A tryptophan on one helix of the target, a DUF2750 domain-containing protein from Betaproteobacteria, marks the site where this 94-residue minibinder sits.

Target sequence: MEKSYSLNRQQFQAISALASHQRYRHFIGRVSDWEFVWGLRNEDGWVTASDNSGNLVSPFWPHPDYATACAGSEWAGNSPASIEIHHFLSRWLPGMEKDGMLAAVFPTPTMQGVIVSPRQLQRDIEEELSHLE

Starting binder: MSAKELGEELKEALQEAVPKVVDPSWEFAKENQRLAIQLRAAIKNGDFEKAYEASKLREEALLEAQKDNPELKEDLERVKELAEKFGEQVAKES

Folding the sequences together gives this model.
Amino acid sequence: MEKSYSLNRQQFQAISALASHQRYRHFIGRVSDWEFVWGLRNEDGWVTASDNSGNLVSPFWPHPDYATACAGSEWAGNSPASIEIHHFLSRWLPGMEKDGMLAAVFPTPTMQGVIVSPRQLQRDIEEELSHLE
Amino acid sequence: MSAKELGEELKEALQEAVPKVVDPSWEFAKENQRLAIQLRAAIKNGDFEKAYEASKLREEALLEAQKDNPELKEDLERVKELAEKFGEQVAKES
């Protein structure tokens, strides 16, 4: 089963240039429709970082190409890895919430992602999934 | 093989196995990352008793999470064999 949708260069550039709130809504739609979330990982585990306020964040993308674009200087040596959407909702977001880990949704090499609690991200994805019959 | 060489091979076997885990939980991902960092540092510092402890915890987590995953069968067998040899060699050198 393919874990990601087709993404050409023009779409990549157009979506990457959107403002963060637009990329957030795009993320919600794509991960709900395709049912995979992407992060970055290396041999030691998954990427985490700090936001401007010092909170721990884990970044996520709707497609591996967006994640790969962010595997630059700070995140060099990382590659995209997927998480199935229902597993993300049931086994990732609750654990992240318990540990105080926030989600950084759809950062780009030049723009921050939307920083959101795992609980809020879960609600937004679940709401979107409820509209997909 | 020396404890250092066996520890490096075990670390590499774990690094090959972990990406094959299907649907890892957040808890598995978090603990694997903590232990992977611990294992690498312990081998670098020559603290092979701590390296052995970290490697055993990683092996146990893999078995608990994925013991019935056929894609990991050979990886788990290799990790087990290397962990046994590593533990024996660490004891000899201690």
């Amino acid at each position: 089963m393919e874990k990601s949708y087709s993404l050409n260069r023009q779409q990549f550039q157009a979506i990457s240039a959107l403002a963060s709130h637009q990329r957030y809504r795009h993320f919600i739609g794509r991960v709900s429709d395709w049912e995979f979330v992407w992060g970055l990982r290396n041999e030691d585990g998954w990427v985490t970082a700090s936001d401007n306020s010092g909170n721990l964040v884990s970044p996520f993308w709707p497609h591996p190409d967006y994640a790969t674009a962010c595997a630059g200087s700070e995140w060099a040596g990382n590659s995209p890895a997927s998480i199935e959407i229902h597993h993300f909702l049931s086994r990732w977001l609750p654990g992240m919430e318990k540990d105080g880990m926030l989600a950084a949704v759809f950062p780009t090499p030049t723009m921050q992602g939307v920083i959101v609690s795992p609980r809020q991200l879960q609600r937004d994805i679940e709401e979107e999934l409820s509209h997909l019959e | 093989m020396s404890a250092k060489e066996l520890g490096e091979e075990l670390k590499e076997a774990l690094q090959e196995a972990v990406p094959k885990v299907v649907d890892p939980s957040w808890e598995f991902a978090k603990e694997n990352q903590r232990l992977a960092i611990q294992l690498r540092a312990a081998i670098k510092n020559g603290d092979f008793e701590k390296a052995y402890e970290a490697s055993k915890l990683r092996e146990e987590a893999l078995l608990e999470a994925q013991k019935d995953n056929p894609e990991l069968k050979e990886d788990l067998e290799r990790v087990k064999e290397l962990a046994e040899k590593f533990g024996e060699q660490v004891a000899k050198e201690s």

Every structure and binding effect here is a computed estimate, with nothing measured. Each trial modifies the parent sequence, meaning the best design so far. The binder residues discussed are numbered 40 or below, and the target residues 41 or above.

## Trial 1: D23->P + P24->K

Problem: In the binder's loop, D23 and P24 make backbone hydrogen bonds to target H87, and P24 another to W92. Does D23->P + P24->K diminish binding?

Solution: Yes, predicted binding is diminished. No reliable pose emerges, and neither substitution can be blamed alone.

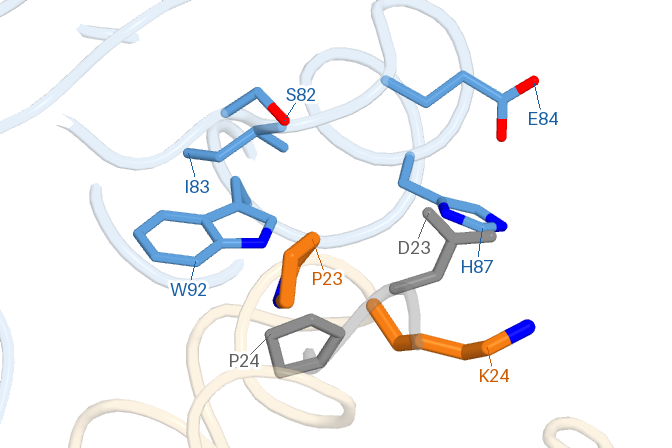
D23->P + P24->K near target H87 and W92, with old side chains gray, new ones orange and target residues blue. These views use one predicted model apiece and draw its polar contacts as dashes; a bond that most other predictions lack is treated as absent in the text.

## Trial 2: W26->M + K30->N

Problem: On the binder's second helix, W26 nestles against target W92, G95, M96 and M101, while K30 salt-bridges D99. Should we expect W26->M + K30->N to boost binding?

Solution: No, expect a steep decline. The pose becomes uncertain, plausibly because a broad aromatic surface and a charge pair vanish together.

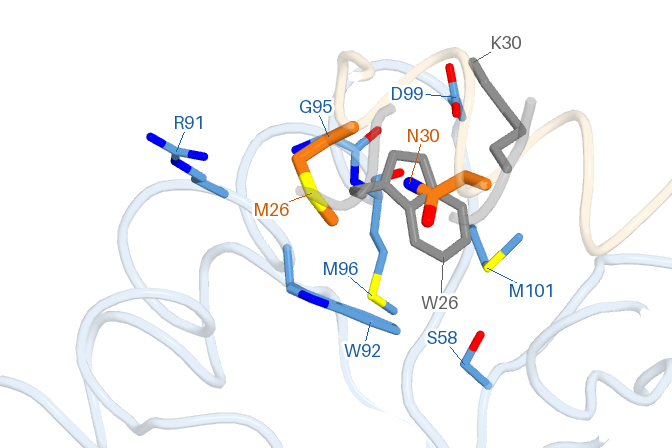
W26->M + K30->N with target W92, M96 and D99.

## Trial 3: D23->Y + E27->S

Problem: Binder D23 rests against target H87, and E27, on the second helix, grazes R91 and G95. Predict the consequence of D23->Y + E27->S.

Solution: Probably weaker engagement. Without a dependable pose, the cause stays open.

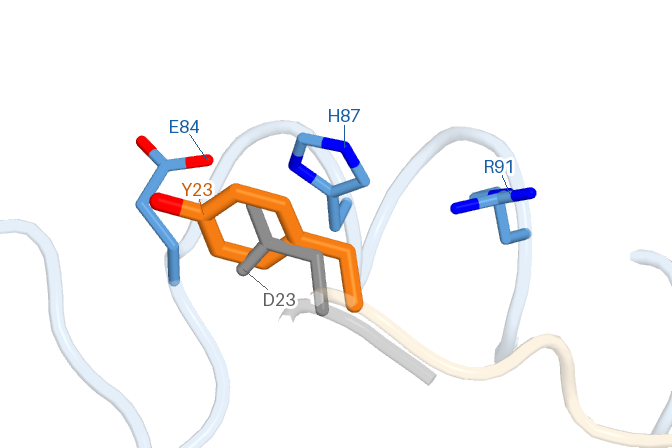
D23->Y beside target E84, H87 and R91.

## Trial 4: Q15->D + P19->M

Problem: On the binder's first helix, Q15 touches target E43 and P19 hardly reaches R41. Is binding stronger or weaker with Q15->D + P19->M?

Solution: Much stronger, by prediction, and this becomes the parent sequence. M19 lies along R41, N42 and E43, and both it and V18 gain backbone hydrogen bonds to R41. Replacing proline may let this segment fit the target, outweighing the like charges of D15 and E43, though neither substitution is tested alone.

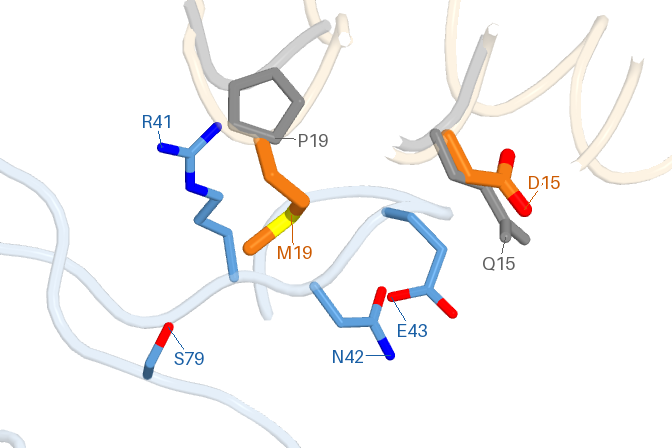
Q15->D + P19->M along target R41, N42 and E43.

## Trial 5: M19->Q + S25->T

Problem: Binder M19 covers target R41 through E43, and loop residue S25 touches R91. Does M19->Q + S25->T help or harm?

Solution: It harms predicted binding. T25 still touches R91 and Q19 hydrogen-bonds to R41, but methionine's packing and V18's backbone bond disappear, which may explain the loss.

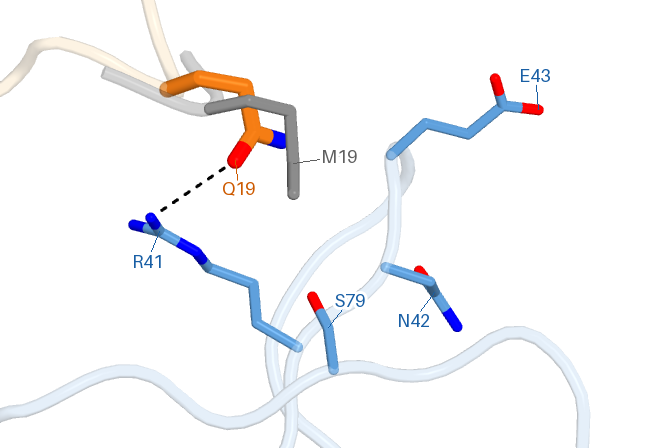
M19->Q beside target R41, N42 and E43.

## Trial 6: F28->E

Problem: F28, on the binder's second helix, has no consistent target contact. Does F28->E give better affinity than the parent sequence has?

Solution: Yes, better predicted affinity, and it is carried forward. E28 also lacks a steady partner here, so contacts do not explain the gain. An exposed position near positive R91 may simply suit glutamate.

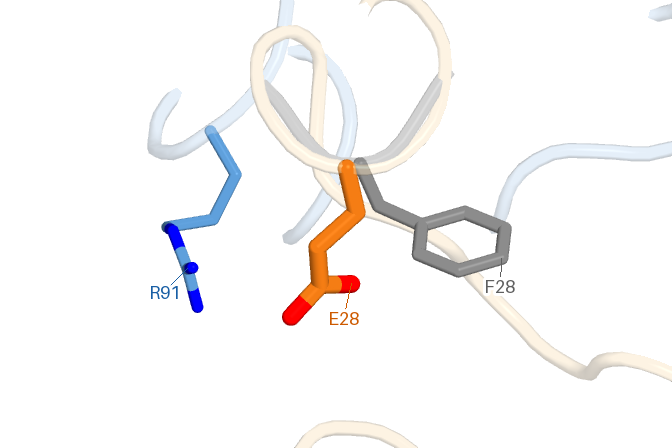
F28->E near target R91.

## Trial 7: D15->H + V18->W

Problem: Binder D15 sits against target E43, and V18 makes a backbone bond to R41. Is binding diminished by D15->H + V18->W?

Solution: Yes, predicted binding falls sharply. H15 still meets E43, but W18 finds no lasting contact and M19 leaves N42 and E43. The added bulk may dislodge the first helix.

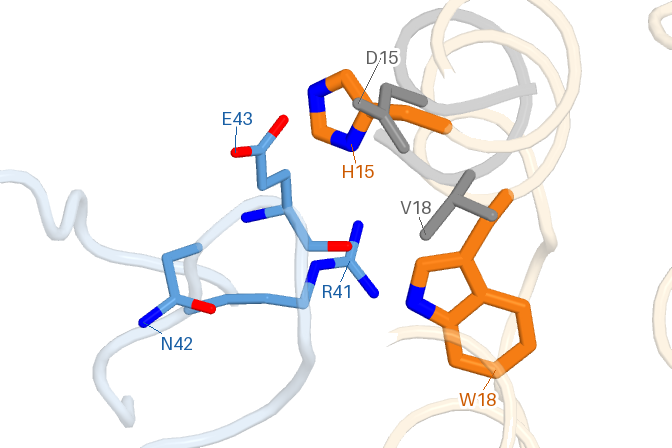
D15->H + V18->W facing target R41, N42 and E43.

## Trial 8: S25->Y

Problem: The binder's small S25 leans on target R91. Should we expect a boost from S25->Y?

Solution: No, expect a large decline. Y25 reaches both H87 and R91, but M19 loses contacts with R41 through E43. Accommodating the ring seems to shift the binder.

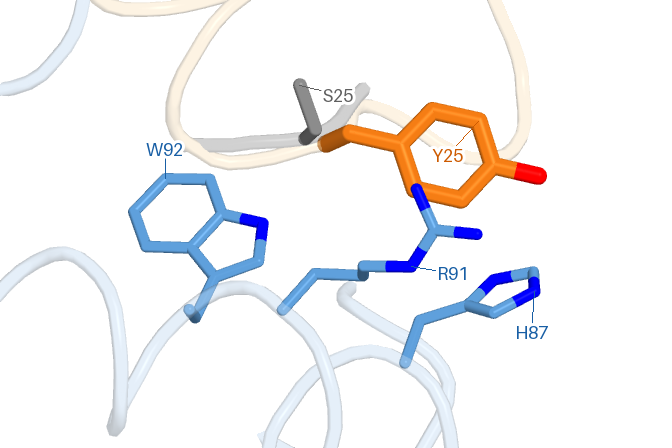
S25->Y beside target H87, R91 and W92.

## Trial 9: A36->Q

Problem: A36, on the binder's second helix, only brushes target E43 and D44. What does A36->Q do to engagement?

Solution: It is predicted to weaken it. Q36 packs against D44 and hydrogen-bonds to it, so the contacts leave the decline unexplained.

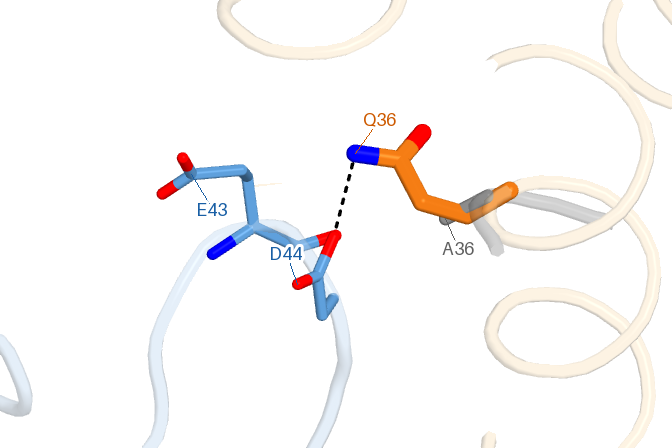
A36->Q opposite target E43 and D44.

## Trial 10: S25->T

Problem: Binder S25 touches target R91. Pick the word for binding with S25->T alone: stronger or weaker?

Solution: Neither; it is predicted to be about equal, and serine stays. Threonine keeps the contact and is apparently small enough. That points to M19->Q as the likely liability in trial 5.

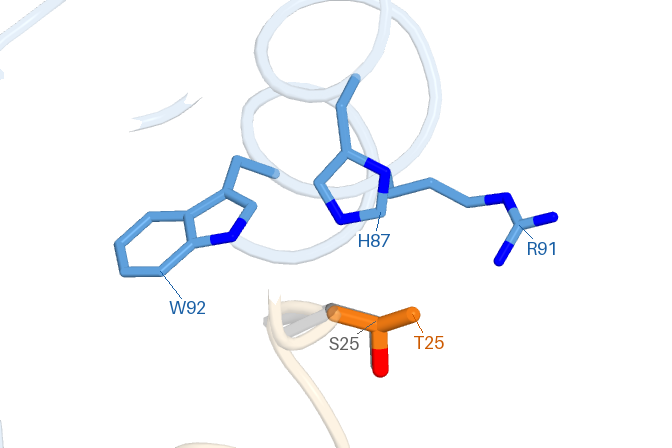
S25->T near target H87, R91 and W92.

## Trial 11: S25->W

Problem: At that same contact with target R91, does S25->W help or harm?

Solution: It greatly harms predicted binding. W25 still touches R91, but the backbone bonds from M19 to R41 and P24 to H87 break. As with tyrosine, a large ring probably crowds the loop.

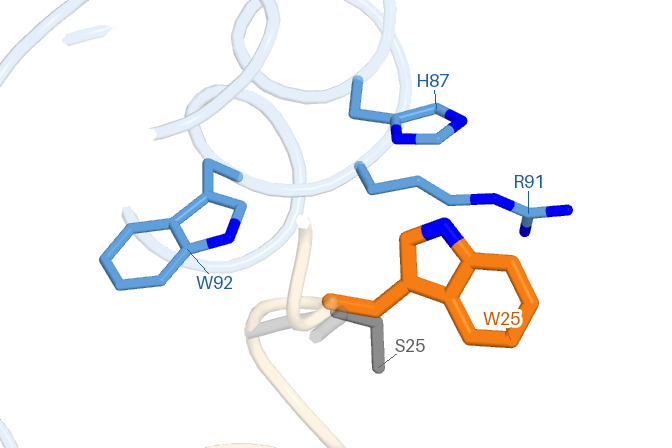
S25->W with target H87, R91 and W92.

## Trial 12: D23->E + P24->S

Problem: Binder D23 hydrogen-bonds to target E84 and H87, while P24 contacts W46, H87 and W92. Does D23->E + P24->S improve affinity?

Solution: No, predicted affinity is about equal, so the parent sequence stands. E23 salt-bridges R41 and bonds to W46, and S24 bonds to R91. Lost bonds from M19 to R41 and W26 to G95 may cancel those gains.

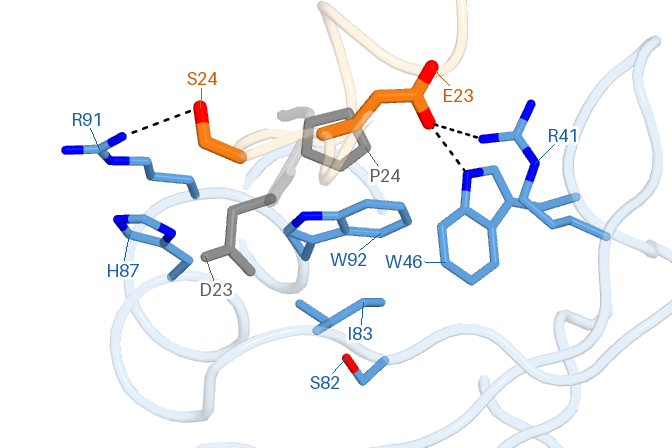
D23->E + P24->S among target R41, W46, H87 and R91.

## Trial 13: E27->R + E28->W

Problem: Binder E27 lies near the similarly negative target D99, and E28 has no steady partner. Does E27->R + E28->W diminish binding?

Solution: Yes, severely in the prediction. R27 now neighbours positive K98, and W28 makes no stable contact. Trading one repulsion for another while restoring an exposed aromatic could account for it.

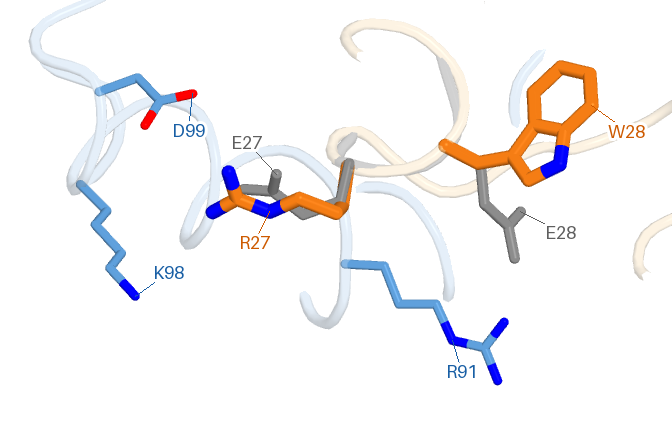
E27->R + E28->W near target R91, K98 and D99.

## Trial 14: R40->K

Problem: R40, on the binder's second helix, salt-bridges target D44. Should we expect R40->K to boost binding?

Solution: No, expect no change, and arginine stays. Lysine forms the same bridge, suggesting that either positive side chain serves.

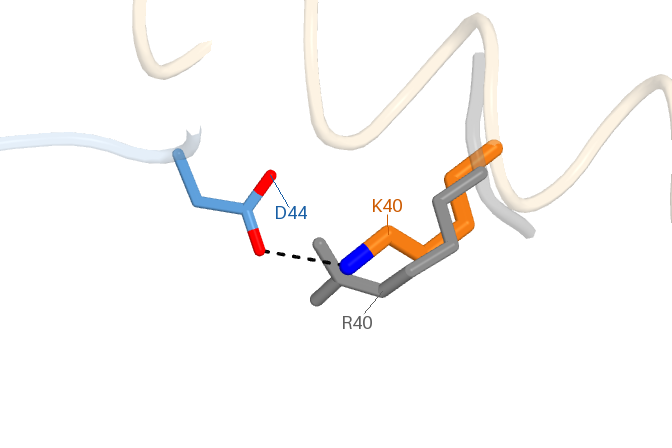
R40->K opposite target D44.

## Trial 15: V21->M + R40->K

Problem: Binder loop residue V21 skims target R41, while R40 pairs with D44. Predict the effect of V21->M + R40->K.

Solution: Probably no change in engagement, and neither is kept. The bridge persists, and M21 remains at the fringe, where extra length seems to add little.

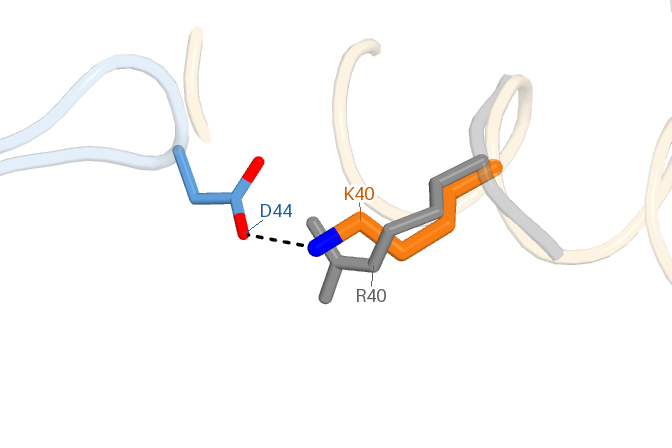
The R40->K substitution beside target D44.

## Trial 16: D23->S

Problem: Binder D23 bonds to target H87 and the backbone of E84. Stronger or weaker with D23->S?

Solution: Weaker, as modelled. S23 keeps the E84 bond, touches I83 and H87, and pairs backbones with S82. These contacts offer no clear reason for the drop.

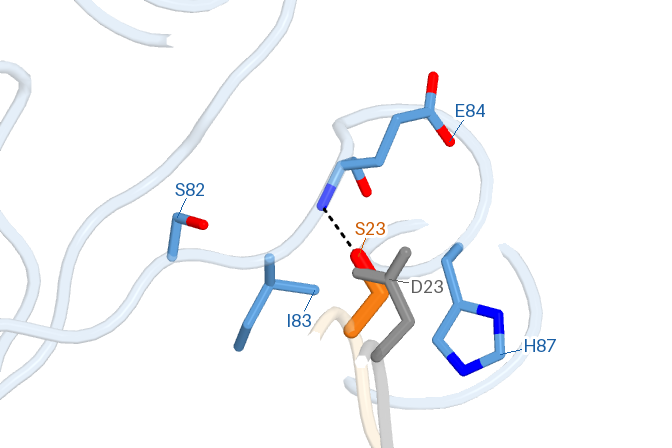
D23->S near target S82, I83, E84 and H87.

## Trial 17: D23->P + Q33->S

Problem: Binder D23 engages target E84 and H87, and Q33, on the second helix, rests on D44. Does D23->P + Q33->S help or harm?

Solution: It helps predicted binding, and both are kept. P23 settles against W46 with a backbone bond to W92, neighbouring V22 reaches W46 and S82, and S33 hydrogen-bonds to D44's backbone. Proline may shape the loop to fit the tryptophans, but the credit cannot be divided. It fares worse in trial 1, alongside P24->K in an earlier parent sequence, so context probably matters.

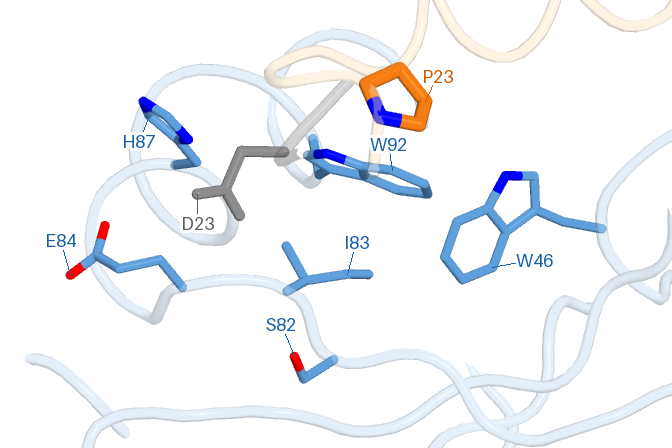
D23->P among target W46, H87 and W92.

## What this target wants

The best design combines Q15->D + P19->M + D23->P + F28->E + Q33->S. It is predicted to bind far better than the start, with a confidently modelled interface.

Final binder: MSAKELGEELKEALDEAVMKVVPPSWEEAKENSRLAIQLRAAIKNGDFEKAYEASKLREEALLEAQKDNPELKEDLERVKELAEKFGEQVAKES

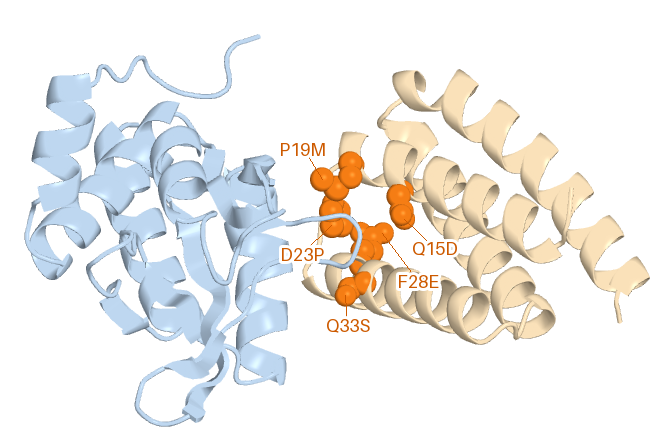
The final complex, with the target pale blue, the binder pale orange and side chains that differ from the start as orange spheres.

The predictions favor keeping binder W26 against the hydrophobic patch of target W92, M96 and M101, together with positive K30 beside D99. Along target R41 through D44, they favor methionine at binder position 19, accompanied by D15 and V18, and either arginine or lysine at 40. In the loop, they favor V22 and P23 against target W46, in a design that also carries P24 and S33. Position 25 does best with serine or threonine, and 28 with glutamate, which salt-bridges target R91 in the final model.

The predictions argue against aromatic rings at 25 and 28, glutamine at 36 and probably 19, and the tested pairs that put tryptophan at 18 or arginine at 27. An added contact is no guarantee of better predicted binding, so check what each substitution disturbs elsewhere.